Substitutions in a nanobody modelled against a Methylobacterium protein

The target is a Methylobacterium protein of unassigned function, possibly represented here by a single domain. The modelled site spans a short helix, a neighbouring strand and the loops around them.

Target sequence: MAPSGPAAAICPHRFSRWAWSEGLRAGQTVALLVQDLGQAEAMRLGLVRLGLRVVCLDCAGRGQALADSLSQSDAALVVVDTNLADVYAGLMGRLASYPAVWWNGPGADYASLDLALAEQA

Starting nanobody (VHH) sequence: EVQLVESGGGLVQPGRSLTLSCAASGFSVRELFMGWYRQAPGKQRELVAAIVLGVTSYADSVKGRFTISRDNAKNSIYLQMNSLRPEDTALYYCAAGPLRLINKKLYWGQGTQVTVSS

Computed backbone of the complex, before any changes:
């Protein structure tokens, strides 16, 4: 098993099916706090196919600046890399609204994209 | 229906300890972001501690003195506050992340007052 983080390939079709199954519909926004550019692009492609808007957040951002970016997106859902969990926790109390959170990468035992995407055919 | 009920606040002397509890209902504490926040008079509410995917995070002002923990069996989170200082005086809130896709709000308890004074 590679130790170099969440470089696992994302299938845009599986991601689309997951997003639809979660209730996402055209016109809603999904925000991505995902460091791997290949993964982020695959997610974006899967979401755009459903008519969703995609906002890519600055993975080096934090605090009020990151919170403002997420709030301005009006995202229904945010995908967050598991290794940025502490960064995301620092946004609690600073957001205008709180999107549902799904976790990308190892270490999540709930709302785990690794597990959910494995279930999509 | 989601509810968060804090308890354990009180008046204590500097250097003493308190344990805050937050009992959750309507969801499982392992399935959401959970955190403790505090608000001193005239100040904005600030993050004190968070537990996310089993990873704990702390405000710099409380590192080494405060510990957040989770008890899934009791569906509760806790804040152990050691070596309390007067500047820790605040209304302490338990917070939880949103439950479902279409629910875009953070849930808050009513708060429990902690007063540290000689």
């Amino acid at each position: 098993m590679a130790p170099s983080g969440p470089a696992a390939a994302i299938c845009p079709h599986r991601f689309s099916r997951w997003a639809w199954s979660e209730g996402l519909r055209a016109g809603q926004t999904v925000a991505l706090l995902v460091q791997d550019l290949g993964q982020a692009e695959a997610m974006r492609l899967g979401l755009v196919r459903l008519g969703l808007r995609v906002v890519c957040l600055d993975c080096a951002g934090r605090g009020q600046a990151l919170a403002d970016s997420l709030s301005q997106s009006d995202a229904a859902l945010v995908v967050v890399d598991t290794n940025l969990a502490d960064v995301y926790a620092g946004l609690m109390g600073r957001l205008a609204s709180y999107p549902a959170v799904w976790w990308n990468g190892p270490g999540a035992d709930y709302a785990s994209l690794d597990l959910a995407l494995a279930e999509q055919a | 229906e989601v509810q968060l009920v804090e308890s354990g606040g009180g008046l204590v002397q500097p250097g003493r300890s308190l344990t805050l509890s937050c009992a959750a209902s309507g969801f499982s504490v392992r399935e959401l972001f959970m955190g403790w926040y505090r608000q001193a008079p005239g100040k904005q509410r600030e993050l004190v501690a968070a537990i996310v995917l089993g990873v704990t995070s702390y405000a710099d002002s409380v590192k080494g003195r405060f510990t957040i923990s989770r008890d899934n069996a009791k569906n509760s989170i806790y804040l152990q506050m050691n070596s309390l200082r007067p500047e820790d005086t605040a209304l302490y809130y338990c917070a939880a992340g949103p439950l479902r896709l279409i629910n875009k709000k953070l849930y808050w308890g009513q708060g429990t007052q902690v007063t540290v004074s000689s």

Every structure and binding effect described here is computed, not measured. Numbering is sequential along each chain and follows no antibody scheme.

Initially, binder Phe33 and Tyr37 lie against target Met92, binder Val52 and Leu53 cover target Trp103, and CDR3 runs past target Tyr98. Each candidate is made from, and compared with, the best design so far, called the template.

A50D, in CDR2, is predicted to be severely damaging. The alanine only grazes target Ala89, and with aspartate no reliable complex is obtained. A plausible cause is the cost of burying a charge against a nonpolar part of the helix.

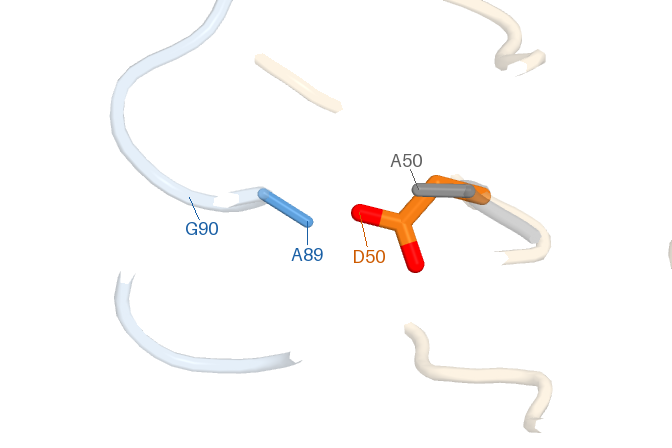
A50D beside target Ala89 and Gly90, with the old side chain gray, the new one orange and target residues blue. In every panel, a dashed line is a polar contact in that particular model; a bond that most other predictions lack is treated as absent in the text.

R30L in CDR1, combined with L106N in CDR3, gives a poorer predicted binder. Position 30 exchanges a marginal contact with target Asp109 for one with Tyr110. Binder Leu106 rests on target Met92 and Tyr98, whereas asparagine reaches only Tyr98. Binder Lys104 also loses its links to target Asp74 and Tyr98, although binder Arg100 gains a salt bridge to target Glu22. Reduced nonpolar packing may contribute, but neither substitution is isolated.

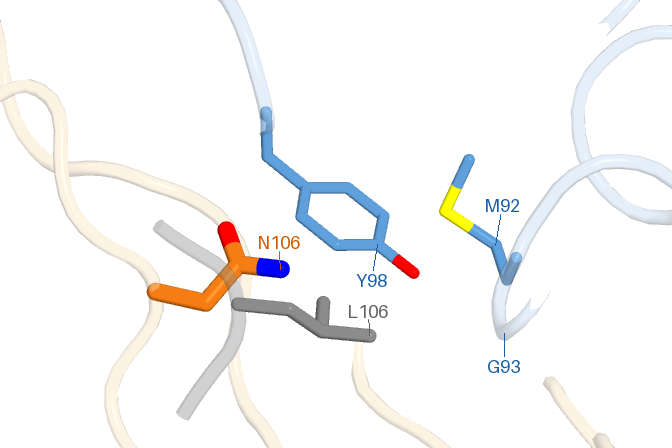
L106N with target Met92, Gly93 and Tyr98.

With V55A, in CDR2, predicted affinity increases. Valine makes no consistent contact, while alanine settles against target Ala85 and Asp86, suggesting that a smaller side chain lets the loop approach the helix. Binder Tyr37 also gains a hydrogen bond to target Tyr98. This candidate becomes the template.

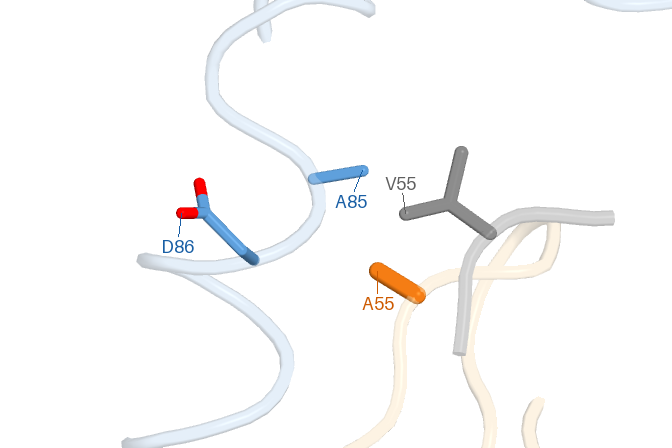
V55A with target Ala85 and Asp86.

R100I, in CDR3, is predicted to be tolerated, with no gain, and is not retained. The salt bridge to target Glu22 gives way to packing against Tyr110. Several other contacts disappear, but binder Phe33 reaches target Tyr88 and Ala89, and binder Leu99 pairs its backbone with target Val101. These gains may offset the losses.

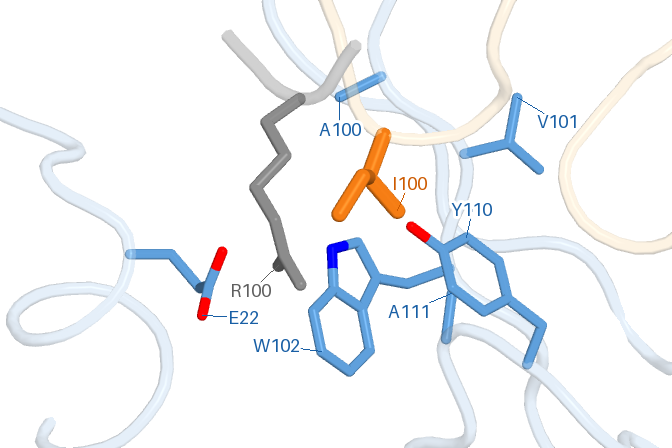
R100I among target Glu22, Trp102, Tyr110 and their neighbours.

S57W, in CDR2, comes out behind in the prediction. Serine contacts target Ala89, and tryptophan extends to Gly90, but binder Ala50 parts from target Met92 and binder Tyr37 loses its bond to target Tyr98. The large, mostly nonpolar ring may disturb how the nanobody sits on the helix.

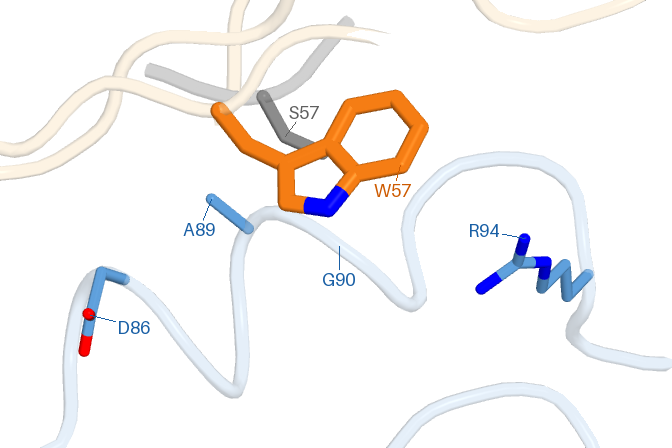
S57W with target Asp86, Ala89, Gly90 and Arg94.

S57N leaves predicted affinity about the same, so the template stands. Asparagine also spans target Ala89 and Gly90, with minor rearrangement in CDR3. A polar amide appears to be an adequate replacement for the hydroxyl, and reaching Gly90 brings no evident benefit.

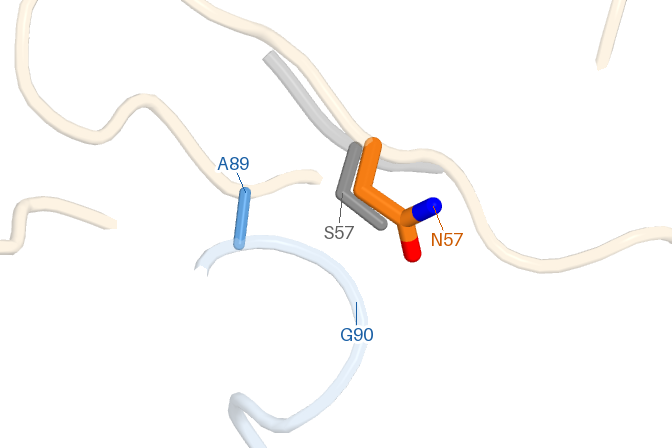
S57N with target Ala89 and Gly90.

K105P, in CDR3, yields a much poorer predicted binder. Lysine only brushes target Tyr98, and proline makes no lasting contact. The nanobody shifts, separating binder Ala55 from target Ala85 and binder Arg30 from target Asp109. Because proline restricts the backbone and removes an amide hydrogen, altered loop shape is a likelier cause than the missing lysine contact.

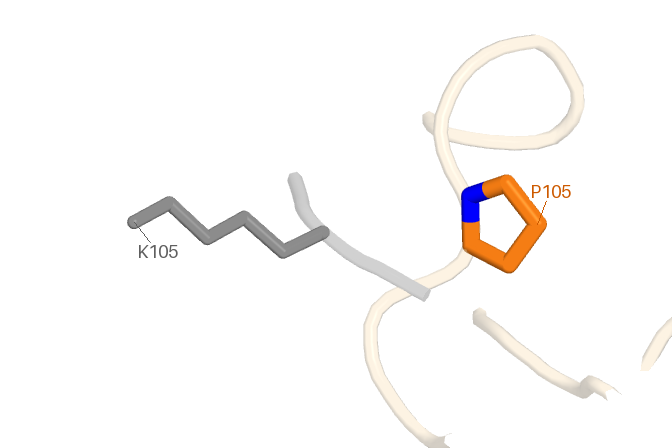
K105P, with the earlier binder superimposed on the new pose and no target residue near enough to draw.

L53N, in CDR2, comes out level in the prediction and is not kept. Leucine lies across target Thr82, Ala85, Trp103 and Ala108. Asparagine retains Trp103 and hydrogen-bonds to the backbone of target Gly107 and Asp109. Here a nonpolar patch borders accessible backbone, so polar bonds can apparently compensate for lost packing.

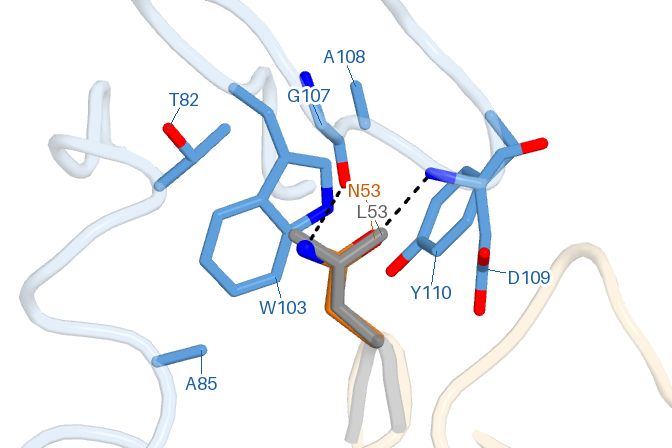
L53N among target Thr82, Ala85, Trp103 and Gly107 to Tyr110.

Predicted affinity decreases when A50V in CDR2 is paired with L106M in CDR3. Valine adds target Ala89 to the alanine's contact with Met92, and methionine stays on target Tyr98 as leucine did. Binder Leu101, however, leaves target Gly23 and Leu24, and binder Tyr37 loses its bond to target Tyr98. Extra bulk at position 50 could be responsible, but so could the more flexible methionine.

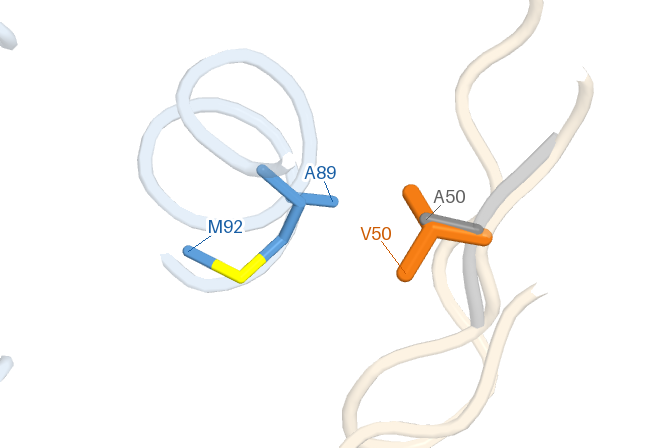
A50V with target Ala89 and Met92.

S57R is predicted to be tolerated, without displacing the template. Arginine keeps the contact with target Ala89, adds Gly90 and hydrogen-bonds to its backbone. It also brings a positive charge near target Arg94, and repulsion may cancel the value of that bond.

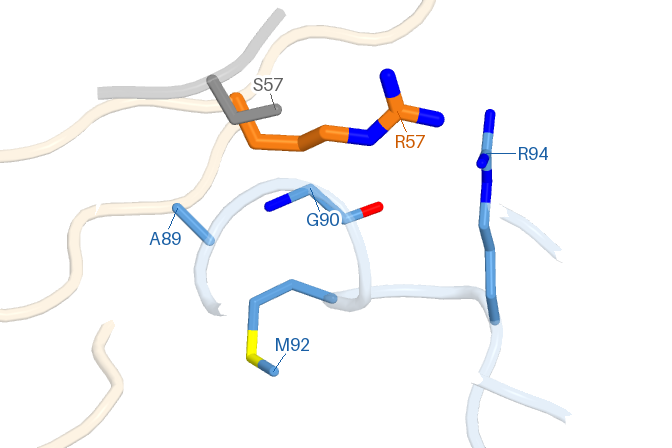
S57R with target Ala89, Gly90, Met92 and Arg94.

L53G is predicted to be damaging. The leucine's broad packing shrinks to a glancing contact with target Trp103, and a new salt bridge from binder Arg70 to target Asp109 does not rescue the candidate. Taken with L53N, this suggests that the position needs a side chain able to cover Trp103 and engage its surroundings.

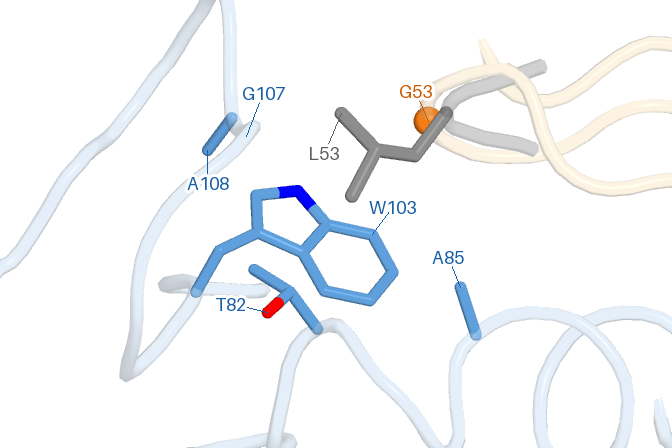
L53G with target Thr82, Ala85, Trp103, Gly107 and Ala108.

With S57L, predicted affinity decreases sharply. Leucine touches target Ala89 just as serine does, so the contacts do not explain the loss. Size alone is an unlikely reason, since arginine is accommodated, and the position may instead prefer polar groups.

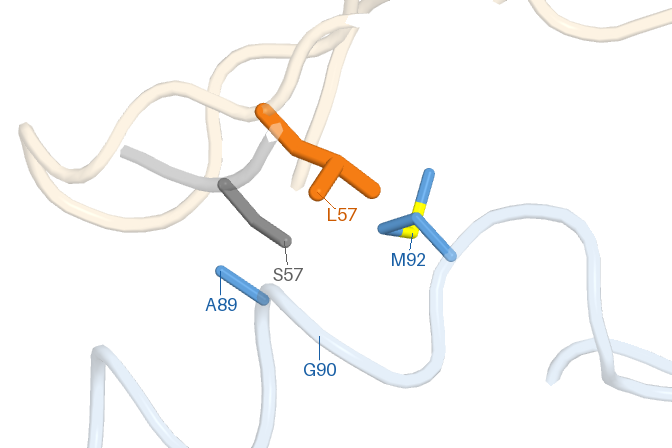
S57L with target Ala89, Gly90 and Met92.

S28A, in CDR1, comes out far ahead in the prediction and enters the template. Neither residue contacts the target consistently, but the pose changes. Binder Phe33 now meets target Tyr88 and Ala89, and binder Tyr37 meets target Met92. Binder Arg30 gives up its salt bridge to target Asp109, while target Tyr98 loses its hydrogen bond with binder Tyr37 and its packing with binder Pro98. The effect seems indirect, perhaps a change in CDR1 shape that seats the aromatic rings better.

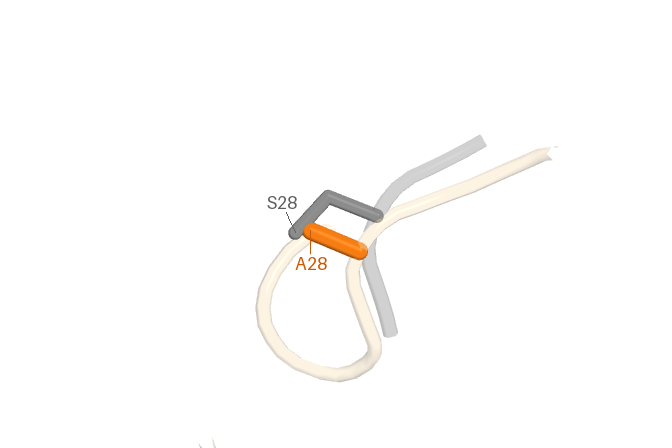
S28A, with no target residue near enough to draw.

A95L, at the base of CDR3, produces a poorer predicted binder. Alanine lightly touches target Met92, whereas leucine finds no stable partner on the target. Binder Tyr37 loses its packing on target Met92, and binder Asn103 its backbone bond to target Tyr98. The larger side chain may crowd its own neighbours.

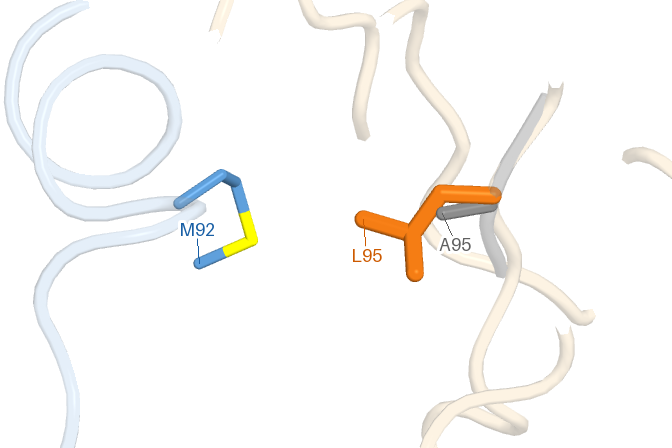
A95L with target Met92.

Together, A50L and V52Y in CDR2 are predicted to be highly damaging. In the template, the alanine sits against target Ala89 and Met92, and the valine against Ala89 and Trp103. The candidate cannot be placed on the target with confidence. Overfilling a close-fitting surface is a reasonable inference, though the share of each substitution is unknown.

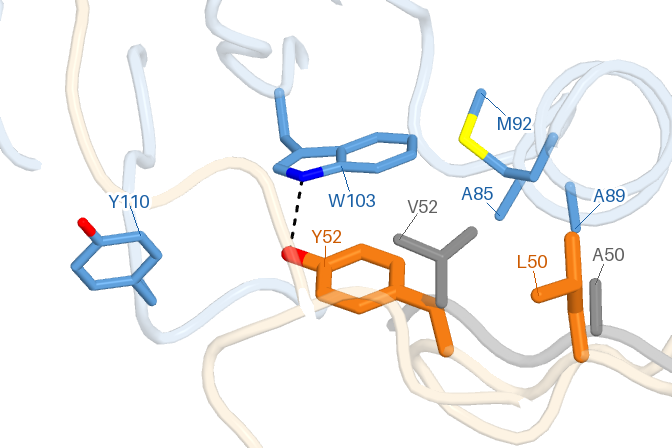
A50L and V52Y with target Ala85, Ala89, Met92, Trp103 and Tyr110.

S57D comes out far behind in the prediction. Aspartate adds target Gly90 to the Ala89 contact, but the nanobody moves and its Phe33 loses target Tyr88, Ala89 and Tyr98. The similarly sized asparagine is tolerated on the earlier template, which points to the negative charge, possibly unwelcome near the carbonyl groups at the end of the helix.

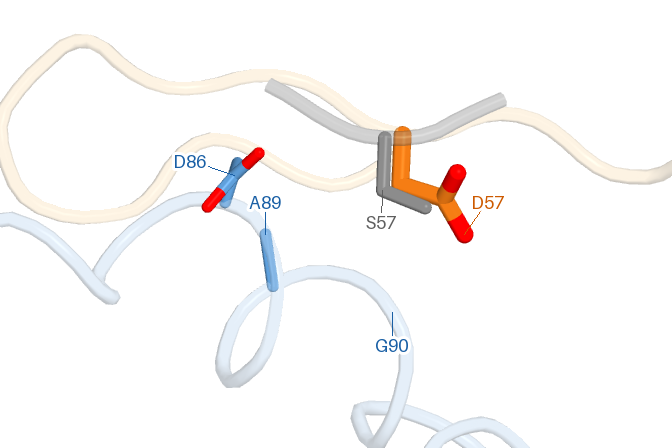
S57D with target Asp86, Ala89 and Gly90.

G97V and K104G, both in CDR3, are jointly predicted to be advantageous and are carried forward. Binder Gly97 has no persistent contact, while valine lies against target Tyr98. Binder Lys104 by now only skims target Ala96 and Ser97, while glycine forms a backbone hydrogen bond with target Tyr98. Binder Leu101 gains another with target Ala100. Added packing and a more pliable backbone may align CDR3 with the strand, but the two effects cannot be separated.

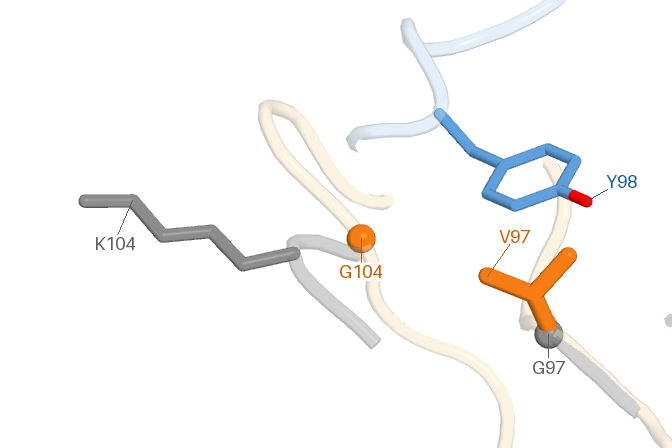
G97V and K104G beside target Tyr98, with the earlier binder superimposed on the new pose.

R100W makes little difference to predicted affinity and is not adopted. Arginine forms a salt bridge with target Glu22 and lies along Trp102, Tyr110 and Ala111. Tryptophan keeps only Tyr110, while binder Asn103 gains a hydrogen bond to target Ser97. As with R100I, the salt bridge appears dispensable.

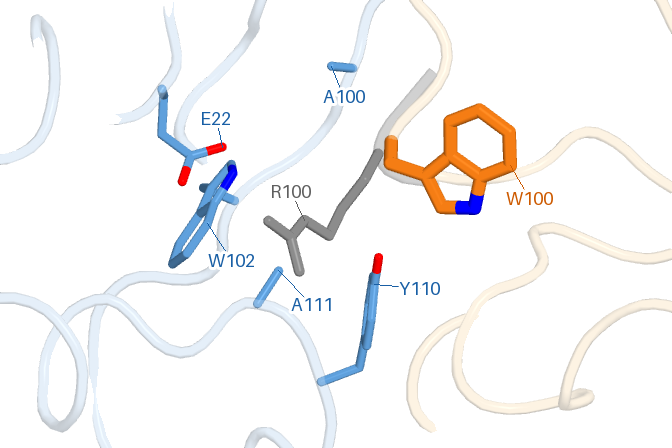
R100W with target Glu22, Ala100, Trp102, Tyr110 and Ala111.

L99I, in CDR3, is neutral in the prediction, and leucine stays. Isoleucine loses the packing against target Val101 but preserves the backbone bond to it, along with the contact to target Tyr110. Side-chain branching seems to matter little while these persist.

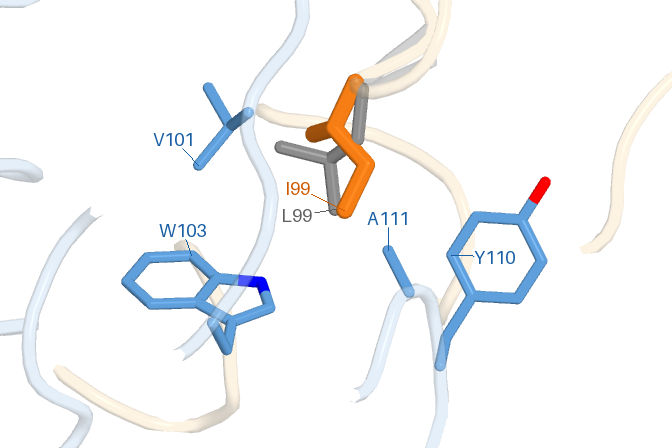
L99I with target Val101, Trp103, Tyr110 and Ala111.

The best design in the series carries S28A, V55A, G97V and K104G. It is a far better predicted binder than the starting nanobody, and its interface is modelled with confidence.

Final sequence: EVQLVESGGGLVQPGRSLTLSCAASGFAVRELFMGWYRQAPGKQRELVAAIVLGATSYADSVKGRFTISRDNAKNSIYLQMNSLRPEDTALYYCAAVPLRLINGKLYWGQGTQVTVSS

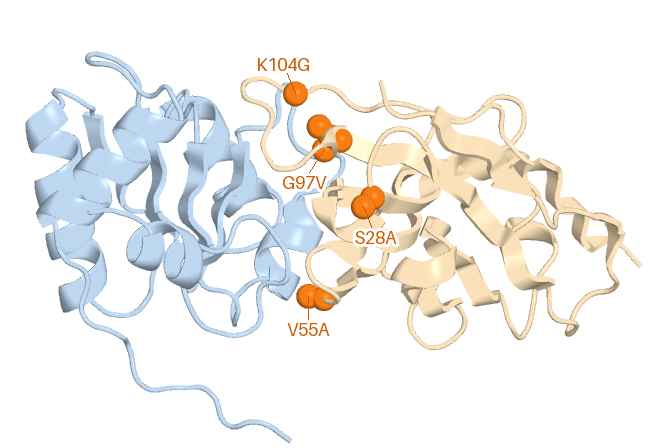
The final complex, with the target pale blue, the binder pale orange and side chains that differ from the start as orange spheres.

Overall, the predictions favor a close, largely nonpolar fit around target Ala89, Met92, Tyr98 and Trp103. The binder supplies aromatic rings at Phe33 and Tyr37, compact side chains at Ala50, Val52 and Ala55, and leucine or a hydrogen-bonding asparagine at position 53. Its CDR3 pairs through the backbone of residues 99, 101, 103 and 104 with target Val101, Ala100 and Tyr98. Binder Val97 and Gly104 are favored as a pair, as is Ala28 outside the interface, while position 100 accepts arginine, isoleucine or tryptophan. Binder position 57 suits serine, asparagine or arginine.

The predictions disfavor aspartate at binder positions 50 and 57, leucine or tryptophan at 57, glycine at 53, leucine at 95 and proline at 105. Enlarging the nonpolar residues at 50 and 52 or replacing binder Leu106 also looks unfavorable, although that evidence comes only from paired substitutions.